# Designing a minibinder for the bacterial ATP synthase epsilon chain

Target, the ATP synthase epsilon chain: MLTLEIVTPEGKAYTKEVEDVVLPTAEGEIDILPGHQPLITVIEAGEVQAGTGSGREFLAVDKGFARVLGDAVSVLTEGAIDVAEIDLSQVEEAQKRAEEALERAKNEKMDPAEIEKLEAVARFAIAQQLVKKRR

Starting binder: MIKEMLKELLEFVEEFYDENGNLNPDFMKLFSEIGKELYEKAVNGEGDSPETKEEIKELAKFFFRFVDRWEERNQ

Predicted starting complex, target first:
């Protein structure tokens, strides 16, 4: 069994004993099983899958990184949400608002930090939609 | 370079939470330091390709944003 922890700046978003973890890395999806060698990798915004006794669980995650060490899998990410909790209408609206605000920023002098926040919102909204539509 | 910084973070994750289950402020200080080092390497242009510099900048932004959000939550 693996212990999967997904951590955001707000705290621990997910923790569970699981049979396997699929991670969305820059080089594609990688399936982590018990006994996997130590690994550190960058995580792309996408889907984390966890095999449980009751089936598979899916989470949308933002950019981050993951560590595999022994039976511990730790994912540090800017955002994480259980796919079952994703509301496509709300996420699509959030994406639209972020993109419209970014378009207005081209004609205005907006703080670079604010632009990055809007880009992150749009990026994670896209990832949530892709993951939700797949499932 | 990026690998070495991630190794340092890997060792720190074992102390990720304090005894109350909250994120450890010392861990957040390490995050901030990693972000600063990555940004400095990207800006100084130590012979890295444009693609490598962009990857380093994106990683630095992750650390900065992560720390900023943690600080906002704890204010």
């Amino acid at each position: 069994m693996l212990t999967l922890e997904i951590v955001t700046p707000e705290g621990k978003a997910y923790t569970k004993e699981v049979e396997d973890v699929v991670l969305p890395t820059a080089e594609g999806e990688i399936d982590i099983l018990p006994g996997h060698q130590p690994l550190i990798t960058v995580i792309e915004a996408g889907e984390v899958q966890a095999g449980t006794g009751s089936g598979r669980e899916f989470l949308a995650v933002d950019k981050g990184f993951a560590r595999v060490l022994g039976d511990a899998v730790s994912v540090l990410t800017e955002g994480a949400i259980d796919v079952a909790e994703i509301d496509l209408s709300q996420v699509e609206e959030a994406q639209k608002r972020a993109e419209e605000a970014l378009e207005r920023a081209k004609n205005e002098k907006m703080d670079p930090a604010e632009i990055e926040k809007l880009e992150a919102v749009a990026r994670f909204a896209i990832a949530q939609q892709l993951v939700k539509k797949r499932r | 370079m990026i690998k070495e910084m991630l190794k340092e973070l890997l060792e720190f994750v074992e102390e990720f939470y304090d005894e109350n289950g909250n994120l450890n402020p010392d861990f957040m200080k390490l995050f901030s330091e990693i972000g600063k080092e990555l940004y400095e390497k990207a800006v100084n242009g130590e012979g890295d390709s444009p693609e490598t510099k962009e990857e380093i900048k994106e990683l630095a932004k992750f650390f900065f944003r992560f720390v900023d959000r943690w600080e906002e939550r704890n204010q």

All structures and binding effects described here are computed predictions, not measurements.

## E11M

How does E11M, in the binder's first helix, compare with the parent, the best design so far?

Result: The candidate is predicted to bind about as tightly, so the parent stays. Both Glu11 and Met11 only graze target Arg67, which suggests that the negative charge contributes little.

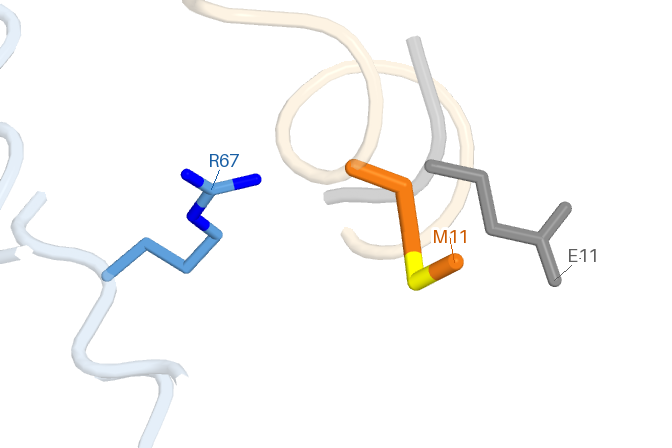
E11M beside target Arg67, with the old side chain gray, the new one orange and target residues blue. The close-ups each come from a single predicted structure, whose polar contacts are dashed; the description keeps to bonds found in a majority of the models.

## L6I

What does L6I, also in helix 1, do?

Result: Predicted binding is essentially unchanged, and Leu6 stays. Leucine lies against target Ile40 and Phe65, whereas isoleucine reaches only Phe65. Keeping a nonpolar side chain on that ring appears sufficient.

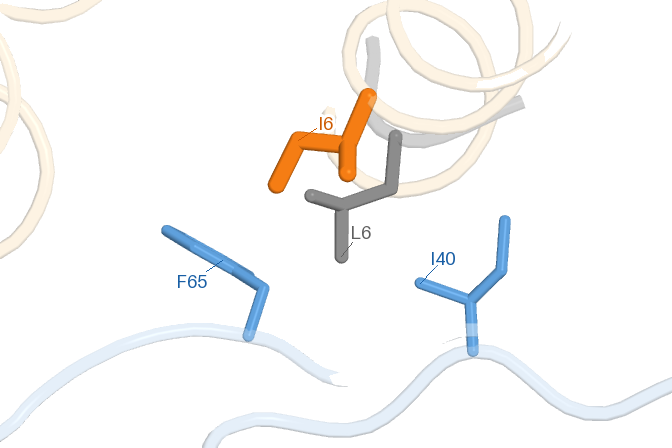
L6I with target Ile40 and Phe65.

## L10M + R65Y + R69H

What follows from L10M in helix 1 with R65Y and R69H in helix 3?

Result: This candidate is predicted to bind more weakly and is dropped. In the parent, Leu10 rests on target Ile40 and Arg67, Arg65 forms salt bridges with target Glu78 and Glu116, and Arg69 forms one with target Glu10. Losing two positive charges could matter, but the candidate cannot be placed reliably, and no mutation can be singled out.

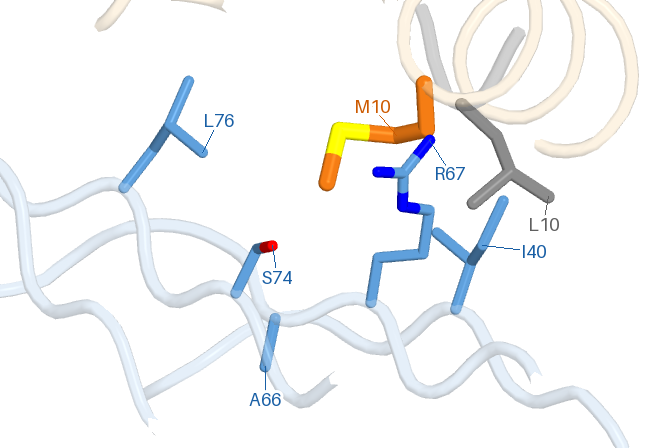
L10M with target Ile40, Ala66, Arg67, Ser74 and Leu76.

## R65D

How does reversing a charge with R65D affect the binder?

Result: It is predicted to bind more weakly, so Arg65 stays. The candidate's position on the target is uncertain. Aspartate would probably be repelled by target Glu78 and Glu116, which attract the arginine despite the positive target Arg123 nearby.

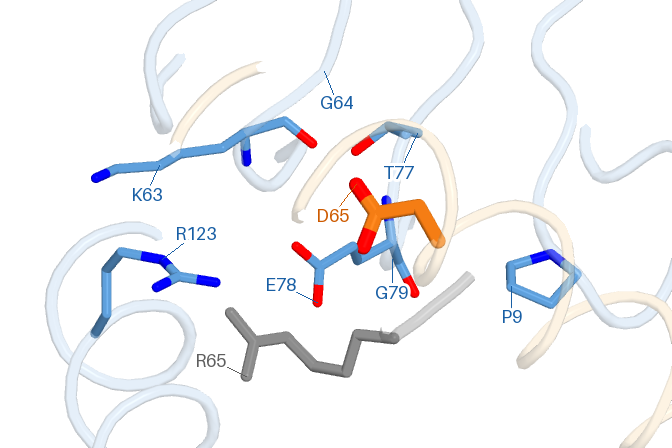
R65D laid onto the parent's pose, with target residues including Lys63, Glu78 and Arg123.

## L23M

Does L23M, in the loop after helix 1, make a difference?

Result: Predicted binding stays about level, and the parent is retained. Leu23 just brushes target Val7, and Met23 makes no lasting contact, so there seems little to lose.

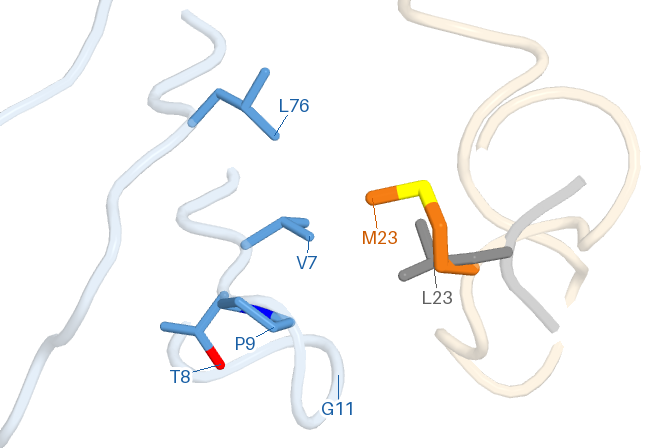
L23M with target Val7, Thr8, Pro9, Gly11 and Leu76.

## V13I + K57L

What happens with V13I in helix 1 and K57L in helix 3?

Result: The candidate is predicted to bind more tightly and becomes the parent. Ile13, one carbon larger, settles against target Ser74, which valine hardly reaches. Binder Tyr17 gains a hydrogen bond to target Glu5 and binder Leu23 meets target Gly11, while binder Phe63 leaves target Phe65. Position 57 has no persistent target contact either way. Better filling at 13 is plausible, but the mutations are not tested separately.

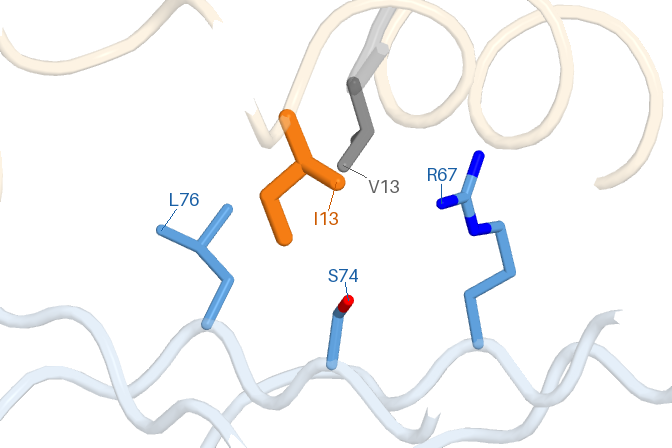
V13I with target Arg67, Ser74 and Leu76.

## L23Q

How does a polar side chain, introduced by L23Q, fare in the loop?

Result: The binder is predicted to bind more weakly, and Leu23 stays. Leucine now lies against target Pro9 and Gly11. Glutamine keeps the Pro9 contact and hydrogen-bonds to the backbone of target Thr8 and Pro9, but binder Tyr17 loses its bond to target Glu5. The new bonds may not repay the cost of taking an amide out of water.

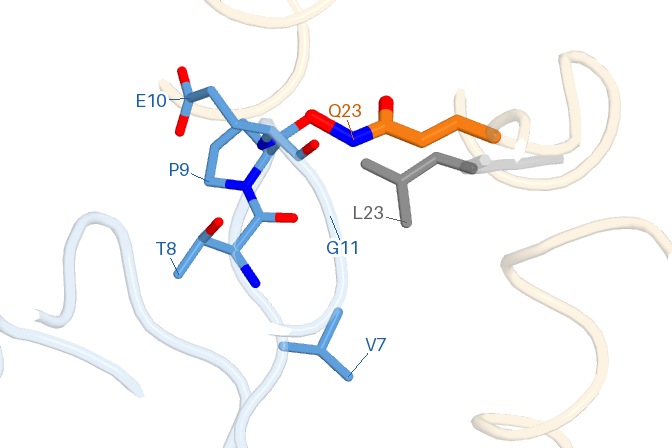
L23Q beside the target stretch from Val7 to Gly11.

## E11M on the current parent

What does E11M do alongside V13I + K57L?

Result: This time the candidate is predicted to bind more tightly, and it takes over as parent. Glu11 scarcely touches target Arg67, whereas the backbone of Met11 hydrogen-bonds to it. Any residue has that backbone, so the effect may come through helix positioning. The same mutation can fare differently on different parents.

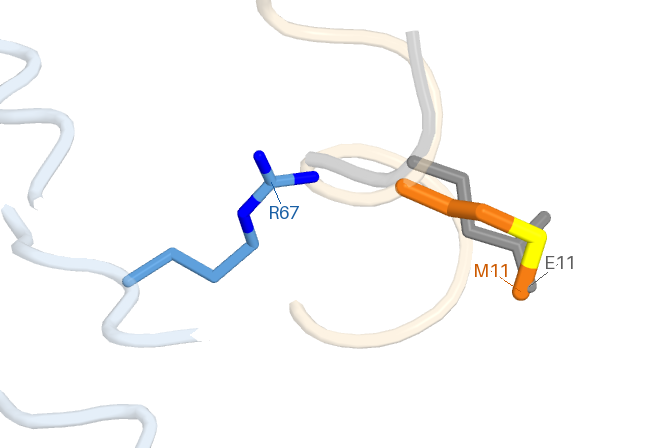
E11M with target Arg67.

## F31L

What comes of F31L in helix 2?

Result: The candidate is predicted to bind more weakly and is set aside. Phe31 sits against target Leu76, which the smaller leucine barely reaches. Binder Ile13, Glu14 and Gly21 also lose their links to target Ser74, Arg67 and Lys12, respectively, despite some new packing elsewhere. The ring may help seat its neighbours.

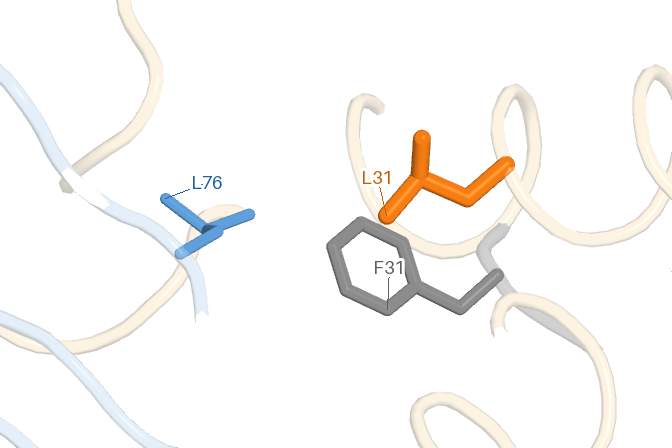
F31L with target Leu76.

## Y17F + F66Y + R73K

How do Y17F in the loop and F66Y and R73K in helix 3 act together?

Result: The trio is predicted to bind much more weakly, and none is kept. Phe17 still touches target Val7 and Lys12 but lacks the hydroxyl that bonds to target Glu5. Tyr66 retains phenylalanine's packing and adds hydrogen bonds to the backbone of target Val7 and Thr8. Lys73, like arginine, touches target Glu10. Binder Gly21, Leu23 and Phe62 each lose a contact, so the added hydroxyl may disturb the fit, though the cause is not isolated.

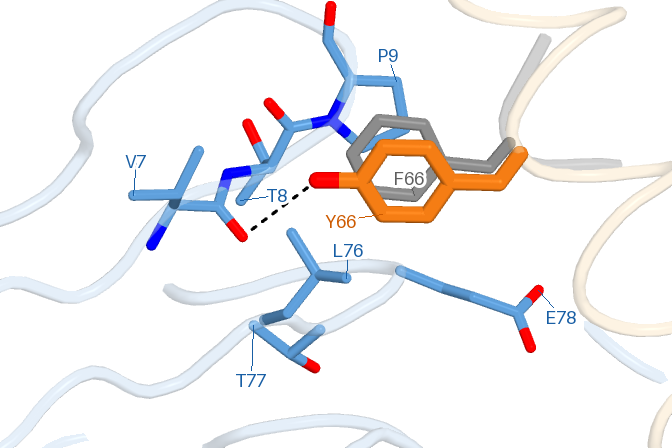
F66Y with target Val7, Thr8, Pro9, Leu76, Thr77 and Glu78.

## F66N

What is the effect of F66N alone?

Result: The candidate is predicted to bind far more weakly, so Phe66 remains. Its ring covers target Thr8, Pro9, Leu76 and Thr77, while the small, polar asparagine holds none of them. The binder shifts, and its Glu14, Phe16 and Tyr17 lose interactions too. The ring appears to be an anchor.

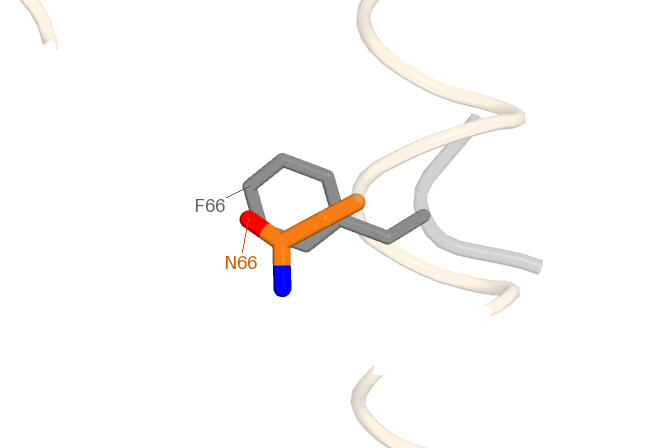
F66N with the parent laid onto the new pose, and no target residue close enough to draw.

## M11R + R73S

Where do M11R in helix 1 and R73S in helix 3 lead?

Result: Predicted binding hardly changes, and the parent stands. Arg11 keeps the backbone hydrogen bond to target Arg67. Ser73 largely gives up arginine's contact with target Glu10, while binder Asp68 gains a salt bridge to target Lys117. Both positions seem tolerant, although opposing effects could cancel.

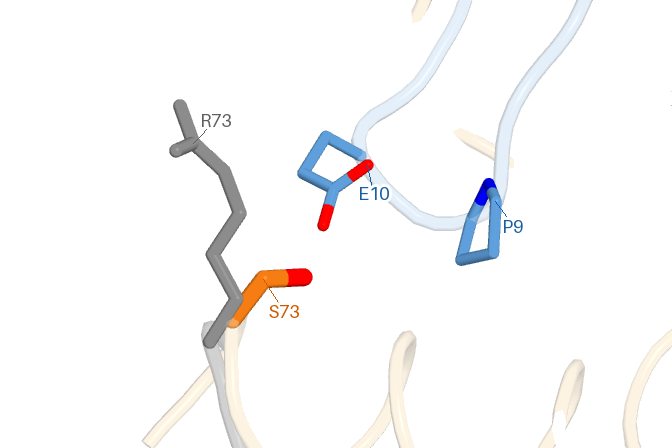
R73S with target Pro9 and Glu10.

## L6N + L10V

How does helix 1 respond to L6N + L10V?

Result: This pair is predicted to bind much more weakly and is discarded. Asn6 loses leucine's contact with target Phe65. Val10 still touches target Ile40 but loses both packing and a backbone hydrogen bond with target Arg67, and the binder shifts. Reduced nonpolar bulk is a likely cause, though each mutation's share is unknown.

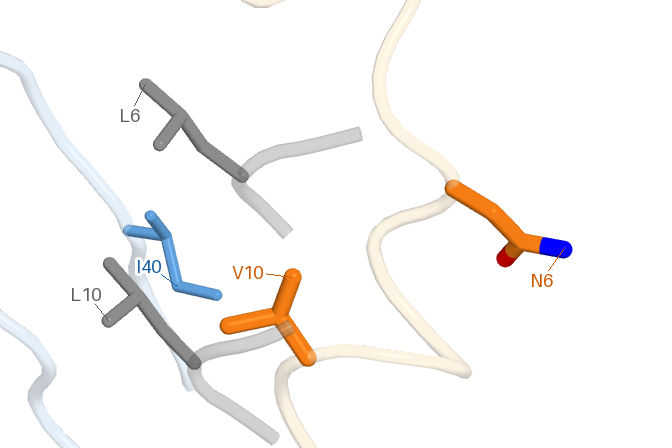
L6N + L10V with target Ile40, the parent laid onto the new pose.

## R69K

Does R69K, which preserves a positive charge in helix 3, matter?

Result: The candidate is predicted to bind more tightly and is the new parent. Arginine and lysine both lie against target Pro9 and hydrogen-bond to the backbone of target Glu78, so the contacts do not explain the gain.

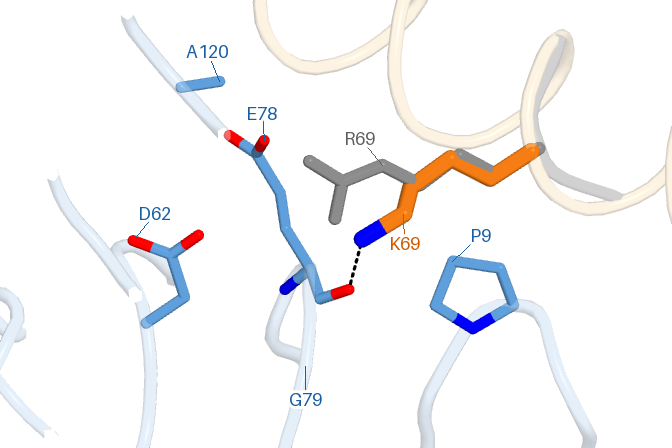
R69K with target Pro9, Asp62, Glu78, Gly79 and Ala120.

## L59I + K61Y + R73A

What do L59I, K61Y and R73A do together in helix 3?

Result: The binder is predicted to bind more tightly, and all three carry forward. Tyr61 trades lysine's salt bridge with target Glu116 for packing on both Ala113 and Glu116, and binder Arg65 gains contact with target Ala120. Ile59 and Ala73 make lighter contact than their predecessors with target Phe65 and Glu10, respectively. Broader coverage of the target helix may explain the gain, but no mutation is tested alone.

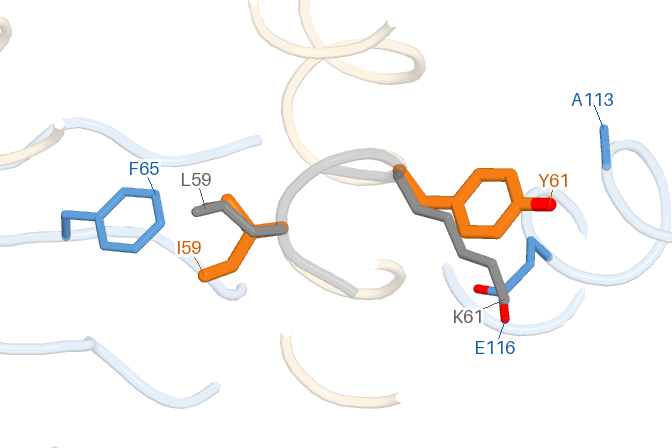
K61Y and L59I with target Phe65, Ala113 and Glu116.

## L23T

How does L23T in the loop compare with the parent?

Result: The candidate is predicted to bind far more weakly, so leucine stays. Leu23 covers target Pro9 and Gly11, while the shorter threonine only skims Pro9. Together with the glutamine result and the earlier tolerance of methionine, this suggests a preference for a long nonpolar side chain.

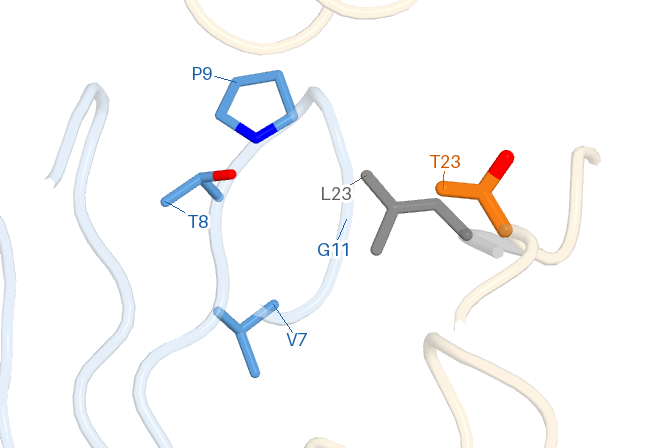
L23T with target Val7, Thr8, Pro9 and Gly11.

## G21W + W70F

What happens with G21W in the loop and W70F in helix 3?

Result: Together they yield a candidate predicted to bind much more weakly, and neither is kept. Trp21 preserves glycine's backbone-to-backbone hydrogen bond with target Lys12 and adds packing on Lys12 and Thr15. Phe70 nearly loses the contact that tryptophan makes with target Pro9. Either that loss or strain from replacing a flexible loop glycine could be responsible.

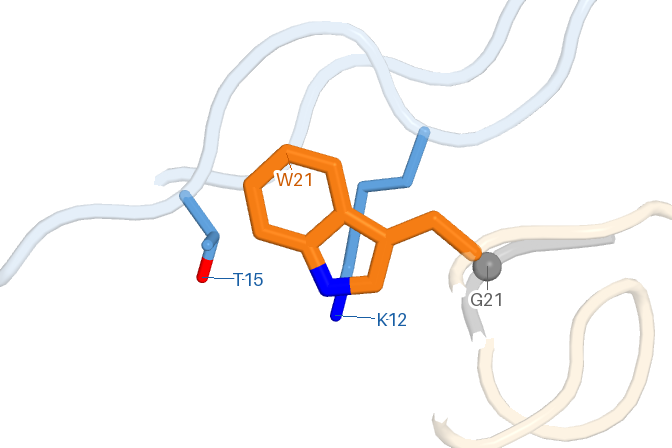
G21W with target Lys12 and Thr15.

## I13Q

What does I13Q do in helix 1?

Result: The binder is predicted to bind far more weakly, and Ile13 is retained. Glutamine does not maintain isoleucine's contact with target Ser74. The helix also changes its grip: binder Leu9 gains a backbone hydrogen bond to target Arg67 as Leu10 and Met11 lose theirs. A branched nonpolar residue at 13 probably helps hold the helix in place.

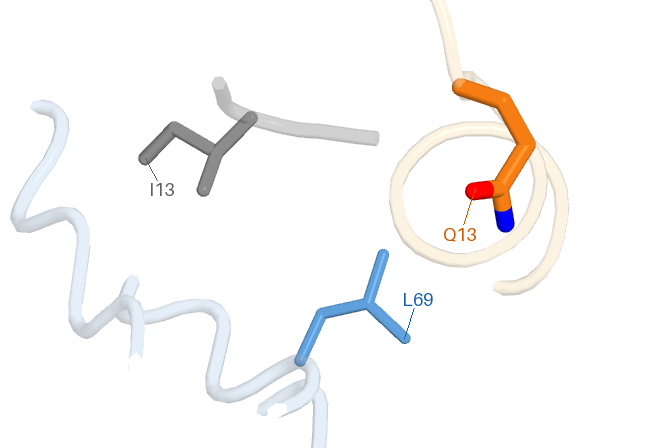
I13Q with target Leu69, the parent laid onto the new pose.

## M1S

Does M1S, at the binder's amino terminus, have any effect?

Result: The candidate is predicted to bind more tightly and replaces the parent. Neither methionine nor serine stays in contact with the target, leaving the gain unexplained.

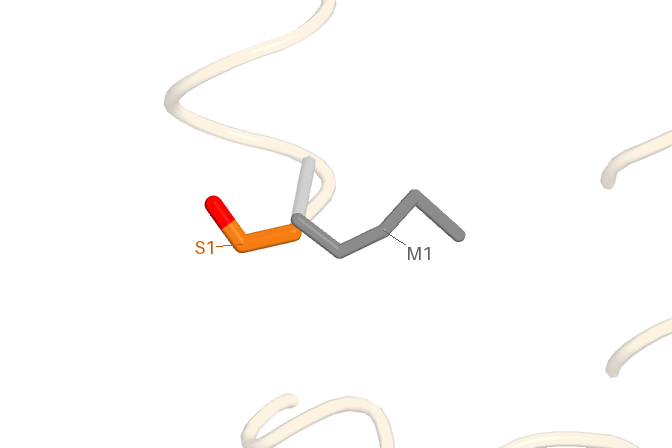
M1S, with no target residue close enough to draw.

## The final design

The best design carries M1S + E11M + V13I + K57L + L59I + K61Y + R69K + R73A. It is predicted to bind much more tightly than the starting binder, with a confidently modelled interface.

Final binder: SIKEMLKELLMFIEEFYDENGNLNPDFMKLFSEIGKELYEKAVNGEGDSPETKEEILEIAYFFFRFVDKWEEANQ

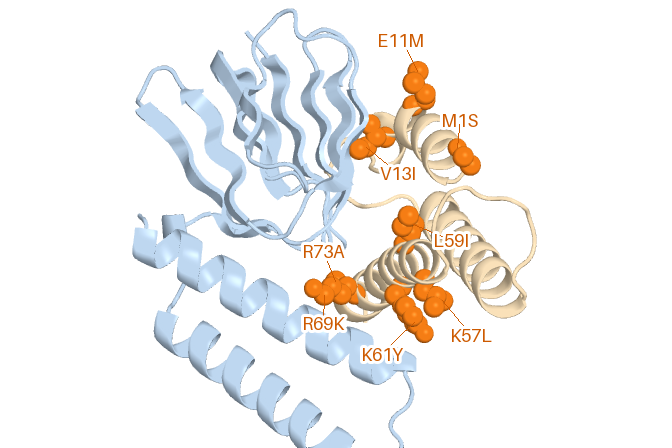
The final complex, with the target pale blue, the binder pale orange and the side chains that differ from the start as orange spheres.

## What this target wants from a binder

The predictions favor nonpolar coverage of the target's strands. Binder Leu6 and Leu10 cover target Phe65 and Ile40, with isoleucine tolerated at 6, and binder Ile13 fits against target Ser74. Aromatic rings at binder positions 16, 31, 62 and 66 gather around target Leu76. Single mutations support Phe31 and Phe66, whereas Phe16 and Phe62 are untested.

Around the target loop containing Pro9, the favored binder has leucine at 23 and retains Tyr17, Gly21 and Trp70, though those three are changed only in combinations. Near target Glu78, the predictions favor positive binder residues, Arg65 and Lys69. Binder Tyr61 against target Ala113 and Glu116 belongs to a favorable combination, and position 73 seems not to need a long, charged side chain.

The models argue against a negative charge at binder position 65, polar replacements at 13, 23 and 66, a smaller residue at 31, and shrinking both 6 and 10. Added hydrogen bonds or contacts do not guarantee tighter predicted binding, especially when existing packing is lost.